# Nanobody substitutions against a bacterial ABC transporter protein

The target is an ABC transporter ATP-binding protein from Gammaproteobacteria, possibly a single domain of it.

Target sequence: MKKIINHTLLMFLLFVSKSSFAADTYISGKLVDITSVQQGLLIRIEGYQVPTTCPNPHNWGWMLIPEENKTMISVALAMWTQGKTNATIYTSGTKSGFCQVEQYDPHH

Starting nanobody, numbered sequentially along the chain: QVQLQESGGGLVQAGGSLRLSCVASGRTISTDANVWFRQAPGKERKFVAAIIGGSPSYAESVKGRFTISRDNAKNTVHLQMNSLKPEDTAVYYCHSEDFNTDPEYWGKGTQVTVSS

Computed backbone of the complex, before any changes:
């Protein structure tokens, strides 16, 4: 009886320690640049950082809202033109060598 | 086929300026990432500057001194290099990436030598 309880506690502690290394798929910051390309809208935040799961070649900081995600592009542009550029940017996978934006969540 | 040809390199005294040009043929470069790299003897190739759309990015060592630009009508990328230092001595390479293809395109390079 006591051996089983101690084994379960040790297994639980090992699981807790592994969860501390989860990579972030999002980043929060202030949008400072946008540019449109054939594949969609490129955005980057102050400091040119990206989520830790993303490629960031040359530290240029670009993330892609794919062109088919027109509602998300429209939200980003609407907030951009109003100067309300603080946001959390959620990413999933890559497209055309950029981290692909899954959700653009403005904060103001 | 796609070819990139650099020009404008040479020998210049420290504090001087050079303007590099990269003329592309075989494709329109306005939809690419256009990048300058440099390689000093015995060193790895290093990023210098890039332009996507109208948005430039610079290596910290060249910020404020170098300006990248693109002339879409001439299918040409430029690198204006001001306040040159001996540390800028390298072969400068033009690089172009089509976002939709695997092959990268590289120029042959142009030598820049900055004397003290």

All structures and binding outcomes here are computed predictions, not laboratory measurements.

## Ile52 to Trp and Asn100 to Ser

In the starting binder, our initial running best, Ile52 in CDR2 rests against target Leu42, Trp60, Trp62 and Phe98. Asn100 in CDR3 hydrogen-bonds to target Gln39. True or false: this candidate and the running best are predicted to bind about equally?

False; its predicted binding is far worse, and no reliable placement emerges. Tryptophan may crowd the hydrophobic patch and serine may fall short of Gln39, but their effects cannot be separated.

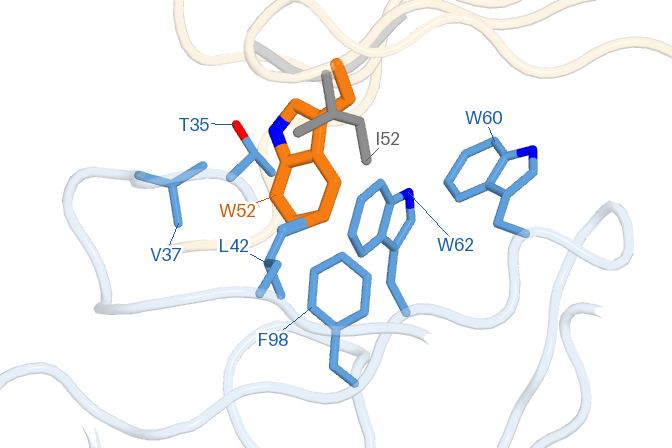
Ile52 to Trp near target Leu42, Trp60, Trp62 and Phe98, with the old side chain gray, the new one orange and target residues blue. Dashes in these pictures mark polar contacts in a single prediction; the description keeps to bonds found in a majority of the models.

## Ile52 to Met and Pro56 to Glu

Ile52 occupies that hydrophobic patch, while nearby Pro56 hydrogen-bonds through its backbone to target Arg44. Does this pair raise predicted binding?

It doesn't; it lowers it sharply, leaving the pose uncertain. Both replacements are more flexible, which could loosen CDR2.

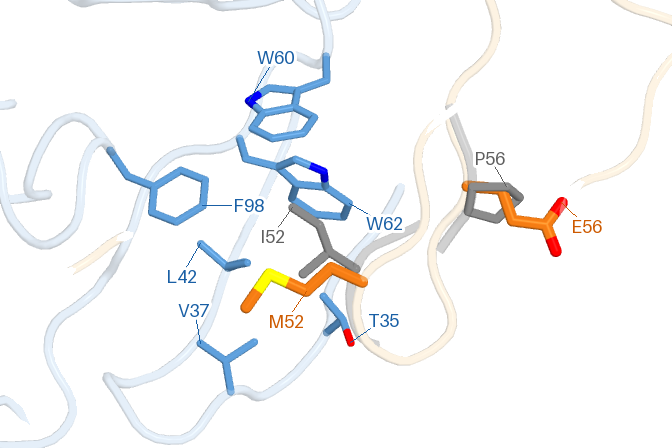
Ile52 to Met and Pro56 to Glu, overlaid on the earlier pose, with target Leu42, Trp60 and Phe98.

## Ser57 to Glu

Ser57 in CDR2 hydrogen-bonds to target Arg44. Does predicted binding get worse or better with glutamate?

Much worse, with no dependable pose. Glutamate could in principle pair with arginine, but it may be too long for the space serine occupies.

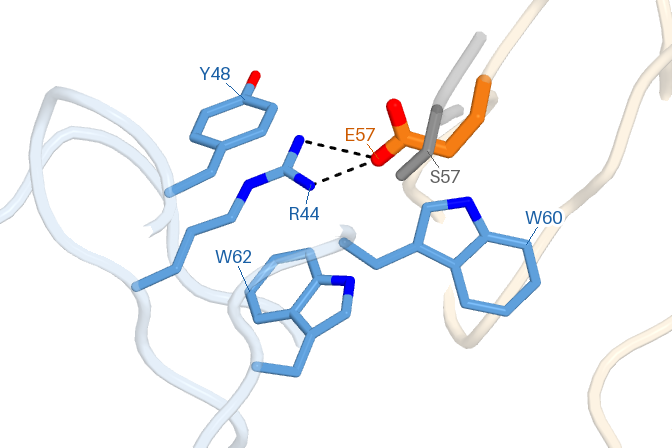
Ser57 to Glu beside target Arg44, Trp60 and Trp62.

## Phe99 to Met

Phe99 in CDR3 lies against target Gln39 and Phe98. For predicted binding, is methionine an upgrade or a downgrade?

Neither; it is a sideways move, and the running best stays. Met99 keeps only the Phe98 contact. Elsewhere, binder Thr31 meets target Gln38, while binder Gly54 and Ser55 engage target Thr35, perhaps compensating. An aromatic ring seems unnecessary at 99.

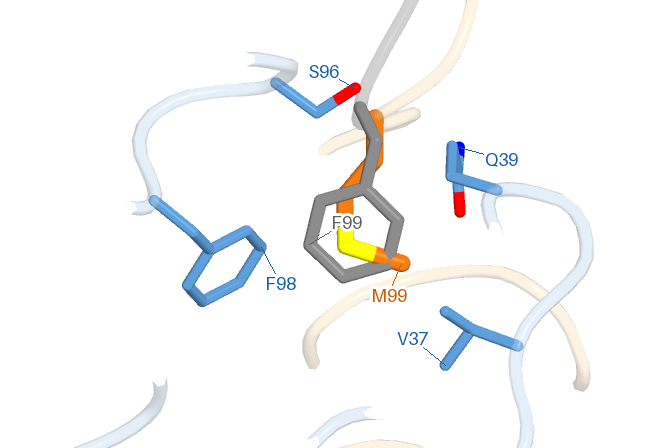
Phe99 to Met near target Gln39 and Phe98.

## Gly53 to Leu

Gly53 in CDR2 just grazes target Thr35. Does leucine impair predicted binding?

Yes, severely, and the binder has no convincing placement. There may be no room for a side chain, or the loop may need glycine's backbone freedom.

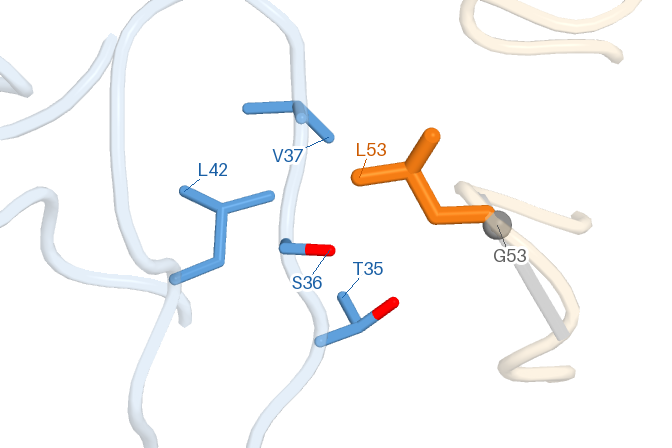
Gly53 to Leu, overlaid on the earlier pose, near target Thr35 and Val37.

## Phe99 to Leu

Binder Phe99 contacts target Gln39 and Phe98. Would leucine disrupt predicted binding?

No, it enhances it, and this candidate becomes the running best. Leu99 retains the Phe98 contact and makes backbone hydrogen bonds to target Gln39 and Ser96, while binder Asn100 now leans on target Gln38. A compact, branched side chain probably lets the backbone settle closer than phenylalanine or methionine does.

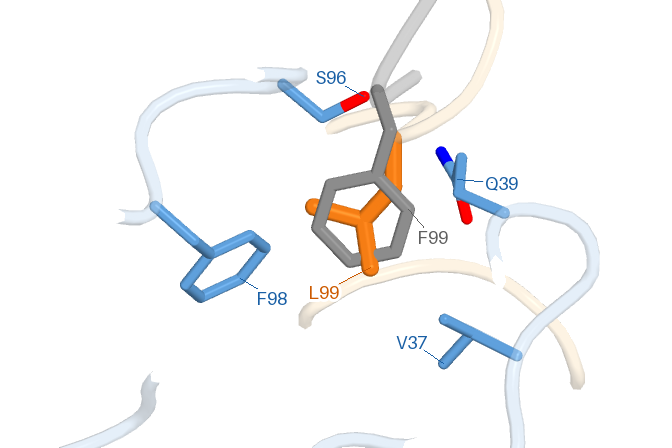
Phe99 to Leu among target Gln39, Ser96 and Phe98.

## Thr31 to Asp and Glu97 to His

Neither Thr31 in CDR1 nor Glu97 in CDR3 has a stable target contact. True or false: this candidate and the running best are predicted to bind about equally?

False; it is predicted to bind better, so both substitutions join Leu99 in the running best. Asp31 hydrogen-bonds to target Gln38, and binder Leu99 gains packing against target Ser96. His97 has no lasting contact. A carboxylate suits glutamine's amide, but the gain could come from either substitution or both.

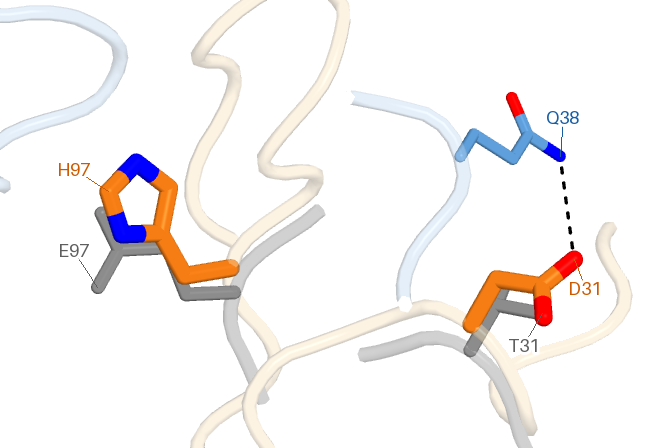
Thr31 to Asp and Glu97 to His, shown with target Gln38.

## Asn100 to Asp and Asp102 to Glu

Binder Asn100 now touches and hydrogen-bonds to target Gln38, while Asp102, also in CDR3, has no regular partner. Does this pair raise predicted binding?

It doesn't; it lowers it. Asp100 only brushes target Gln39, Glu102 skims target Ser96 and Gly97, and binder Leu99 loses its backbone bond to Gln39. Unlike asparagine, aspartate cannot donate a side-chain hydrogen bond, which may contribute.

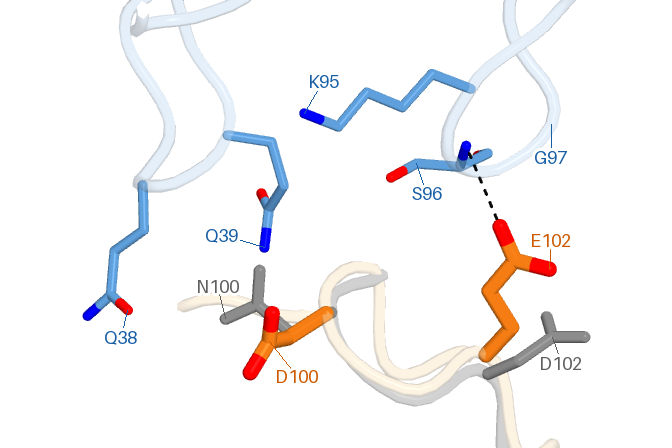
Asn100 to Asp and Asp102 to Glu near target Gln38, Gln39, Ser96 and Gly97.

## Ile52 to Val and Asp102 to Glu

In the running best, Ile52 contacts target Leu42, Trp60 and Phe98, and Asp102 has no consistent contact. Does predicted binding get worse or better?

Far worse, and the pose is unresolved. Valine, a carbon smaller, may underfill the patch, though this pair alone cannot establish that.

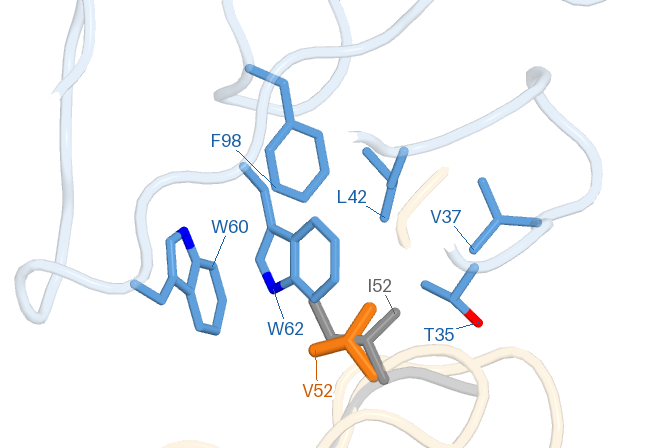
Ile52 to Val, overlaid on the earlier pose, with target Leu42, Trp60 and Phe98.

## Gly53 to Asn

Binder Gly53 lightly touches target Thr35. For predicted binding, is asparagine an upgrade or a downgrade?

A steep downgrade, with no trustworthy pose. A polar side chain fares like leucine, suggesting that space or backbone shape matters more than polarity.

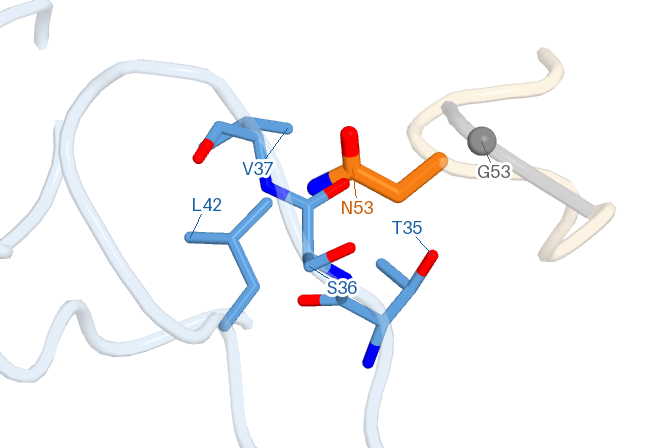
Gly53 to Asn, overlaid on the earlier pose, near target Thr35 and Val37.

## Gly53 to Asp and Ser55 to Pro

Gly53 skims target Thr35. Ser55, also in CDR2, hydrogen-bonds to target Asp33 and rests on Thr35 and Trp62. Does this pair impair predicted binding?

Yes, greatly, and placement becomes uncertain. Proline removes serine's hydroxyl and constrains the loop, but losing Gly53 could be enough by itself.

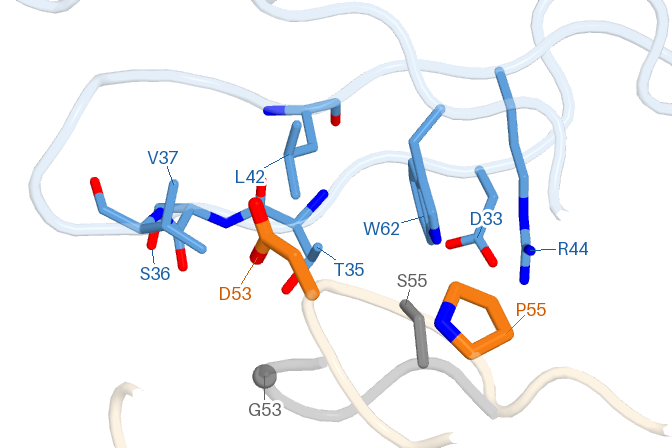
Gly53 to Asp and Ser55 to Pro, overlaid on the earlier pose, near target Asp33, Thr35 and Trp62.

## Ile52 to Val

Here only Ile52 changes, where it meets target Leu42, Trp60 and Phe98. Would valine disrupt predicted binding?

Yes, badly, with no reliable pose. Valine alone is thus enough to explain the earlier loss alongside Glu102, and the patch appears sensitive to a single missing carbon.

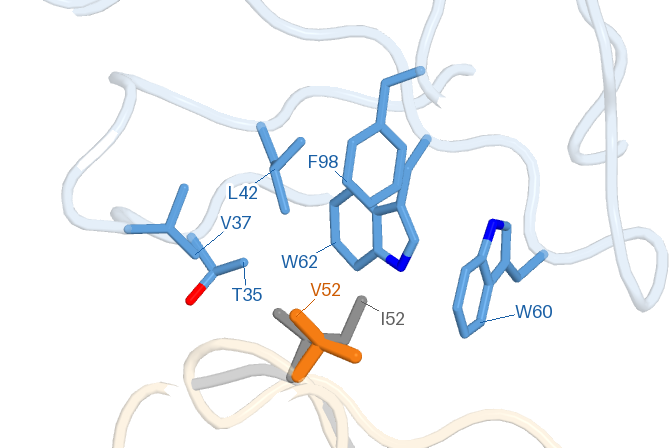
Ile52 to Val, overlaid on the earlier pose, against target Leu42, Trp60 and Phe98.

## Asn100 to Asp

Binder Asn100 nestles against target Gln38 and hydrogen-bonds to it. True or false: the aspartate candidate and the running best are predicted to bind about equally?

False; predicted binding is far worse, and the pose is in doubt. The shapes are similar, so the added charge or lost donor probably matters. The contacts do not explain why the loss was milder alongside Glu102.

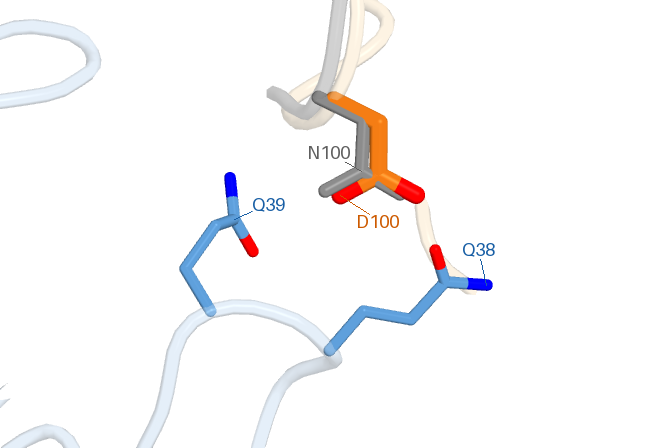
Asn100 to Asp, overlaid on the earlier pose, beside target Gln38 and Gln39.

## Ile52 to Val and Asn100 to Asp

Ile52 covers the target's hydrophobic patch, and Asn100 bonds to target Gln38. Does changing both raise predicted binding?

It doesn't; it lowers it drastically, with no credible placement. Each substitution is damaging alone, and neither rescues the other.

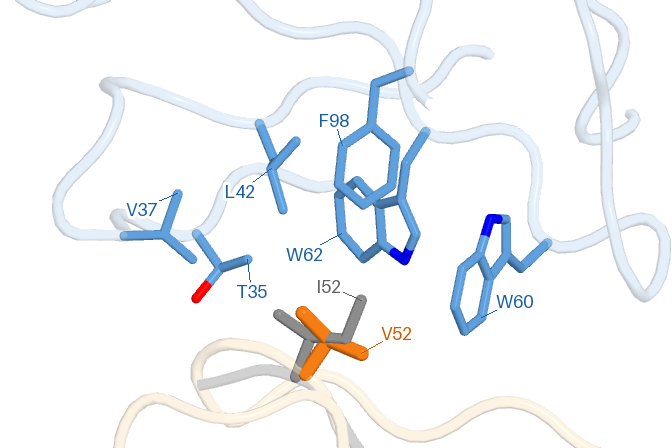
Ile52 to Val, overlaid on the earlier pose, near target Leu42, Trp60 and Phe98.

## Glu104 to Gln

Glu104 in CDR3 has no persistent target contact. Does predicted binding get worse or better with glutamine?

Worse. Gln104 likewise has no stable partner on the target, yet binder Leu99 loses its packing against target Ser96. Removing the charge might alter the loop's shape, but direct contacts offer no explanation.

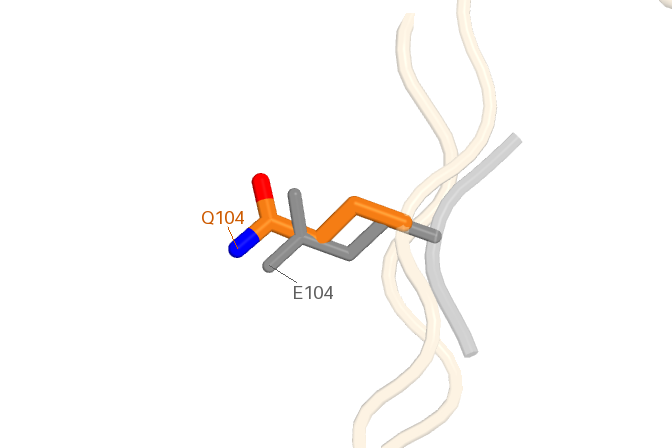
Glu104 to Gln, with no target residue near enough to draw.

## Thr28 to Ser and Asn100 to Asp

Thr28 in CDR1 has no steady partner on the target, whereas Asn100 bonds to target Gln38. For predicted binding, is this pair an upgrade or a downgrade?

A large downgrade. The binder shifts, Asp100 only grazes target Gln38 and Gln39, and binder Ser55 loses its bond to target Asp33. Ser28 remains unengaged. Given its effect alone, Asp100 is the likelier cause.

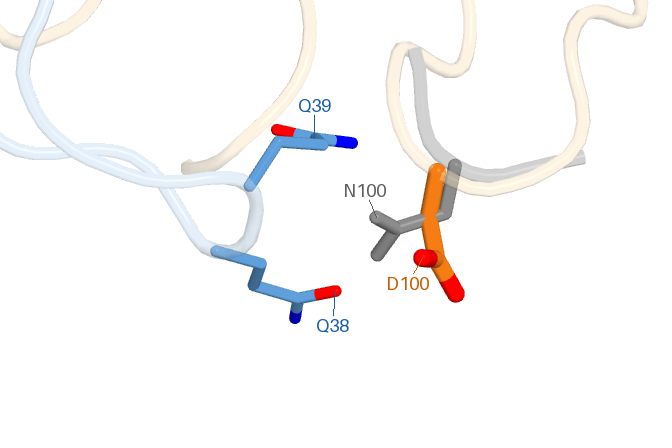
Asn100 to Asp near target Gln38 and Gln39.

## Ile52 to Gly

Binder Ile52 sits against target Leu42, Trp60 and Phe98. Does glycine impair predicted binding?

Yes, heavily, and no convincing pose remains. Removing the side chain presumably leaves the hydrophobic patch unfilled.

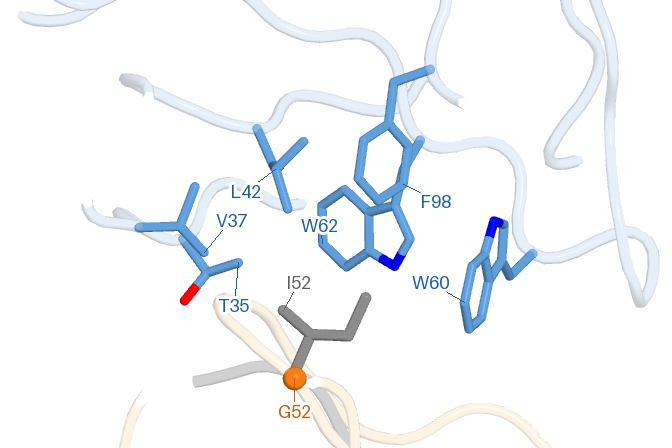
Ile52 to Gly, overlaid on the earlier pose, with target Leu42, Trp60 and Phe98.

## Ile52 to Leu and Leu99 to Phe

Ile52 contacts target Leu42, Trp60 and Phe98. Leu99 touches target Ser96 and Phe98, with backbone bonds to Gln39 and Ser96. Would this pair disrupt predicted binding?

Yes, strongly. Leu52 keeps isoleucine's partners and adds target Trp62, while Phe99 keeps the packing but loses the backbone bonds. Undoing the earlier gain at 99 probably contributes, and Leu52's share is unknown.

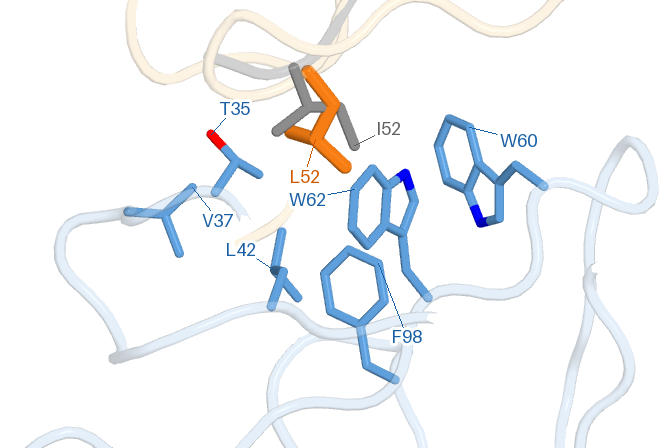
Ile52 to Leu among target Leu42, Trp60, Trp62 and Phe98.

## Ile52 to Leu and Gly53 to Ser

Ile52 lies on the hydrophobic patch, and Gly53 brushes target Thr35. True or false: this candidate and the running best are predicted to bind about equally?

False; it is predicted to bind far worse, with an uncertain pose. Even serine may be too large at 53, although leucine's different branching at 52 could also be responsible.

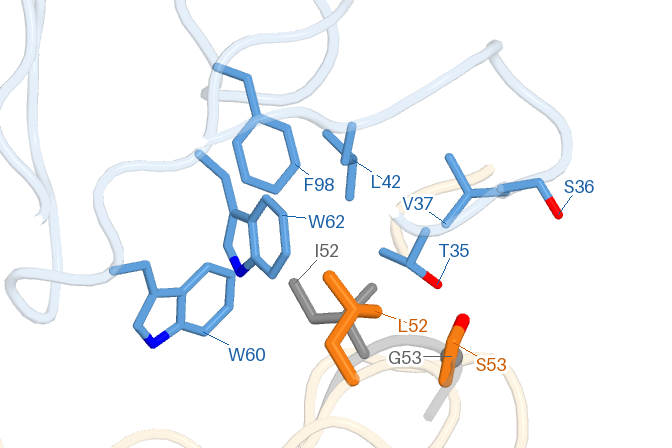
Ile52 to Leu and Gly53 to Ser near target Thr35, Leu42, Trp60 and Phe98.

## What this target wants from a binder

The best design carries Thr31 to Asp, Glu97 to His and Phe99 to Leu. It is predicted to bind far better than the start, with a confidently modelled interface.

Its sequence: QVQLQESGGGLVQAGGSLRLSCVASGRTISDDANVWFRQAPGKERKFVAAIIGGSPSYAESVKGRFTISRDNAKNTVHLQMNSLKPEDTAVYYCHSHDLNTDPEYWGKGTQVTVSS

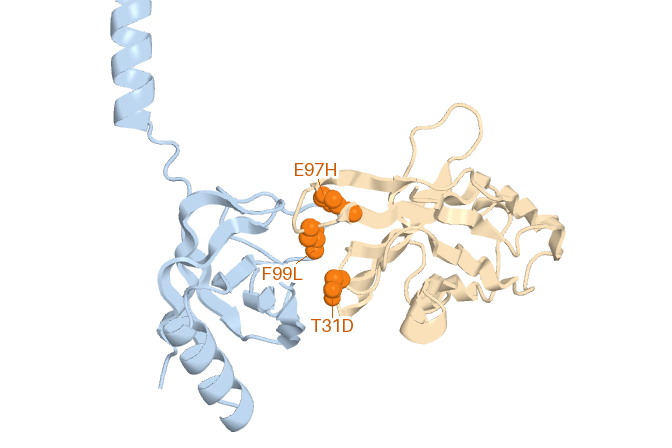
The whole final complex, with the target pale blue, the binder pale orange and side chains that differ from the start as orange spheres.

In CDR2, the predictions favor Ile52 against target Leu42, Trp60 and Phe98, with glycine at 53. Every candidate altering either fares far worse, though several carry another substitution. Binder Ser55 bonds to target Asp33, while Ser57 and the Pro56 backbone bond to target Arg44. Binder Ala50 on target Trp60, and framework Phe37 and Phe47 on target His58, add packing but are untested.

In CDR3, the predictions favor a compact hydrophobic leucine at 99, covering target Phe98 while its backbone bonds to Gln39 and Ser96. They also favor neutral Asn100 against target Gln38, which CDR1's Asp31 engages too. Asp31 and His97 are supported only as a pair.

The predictions argue against resizing Ile52, adding a side chain at 53, placing glutamate at 57 or aspartate at 100, and replacing Glu104 with glutamine, even though that residue makes no steady target contact.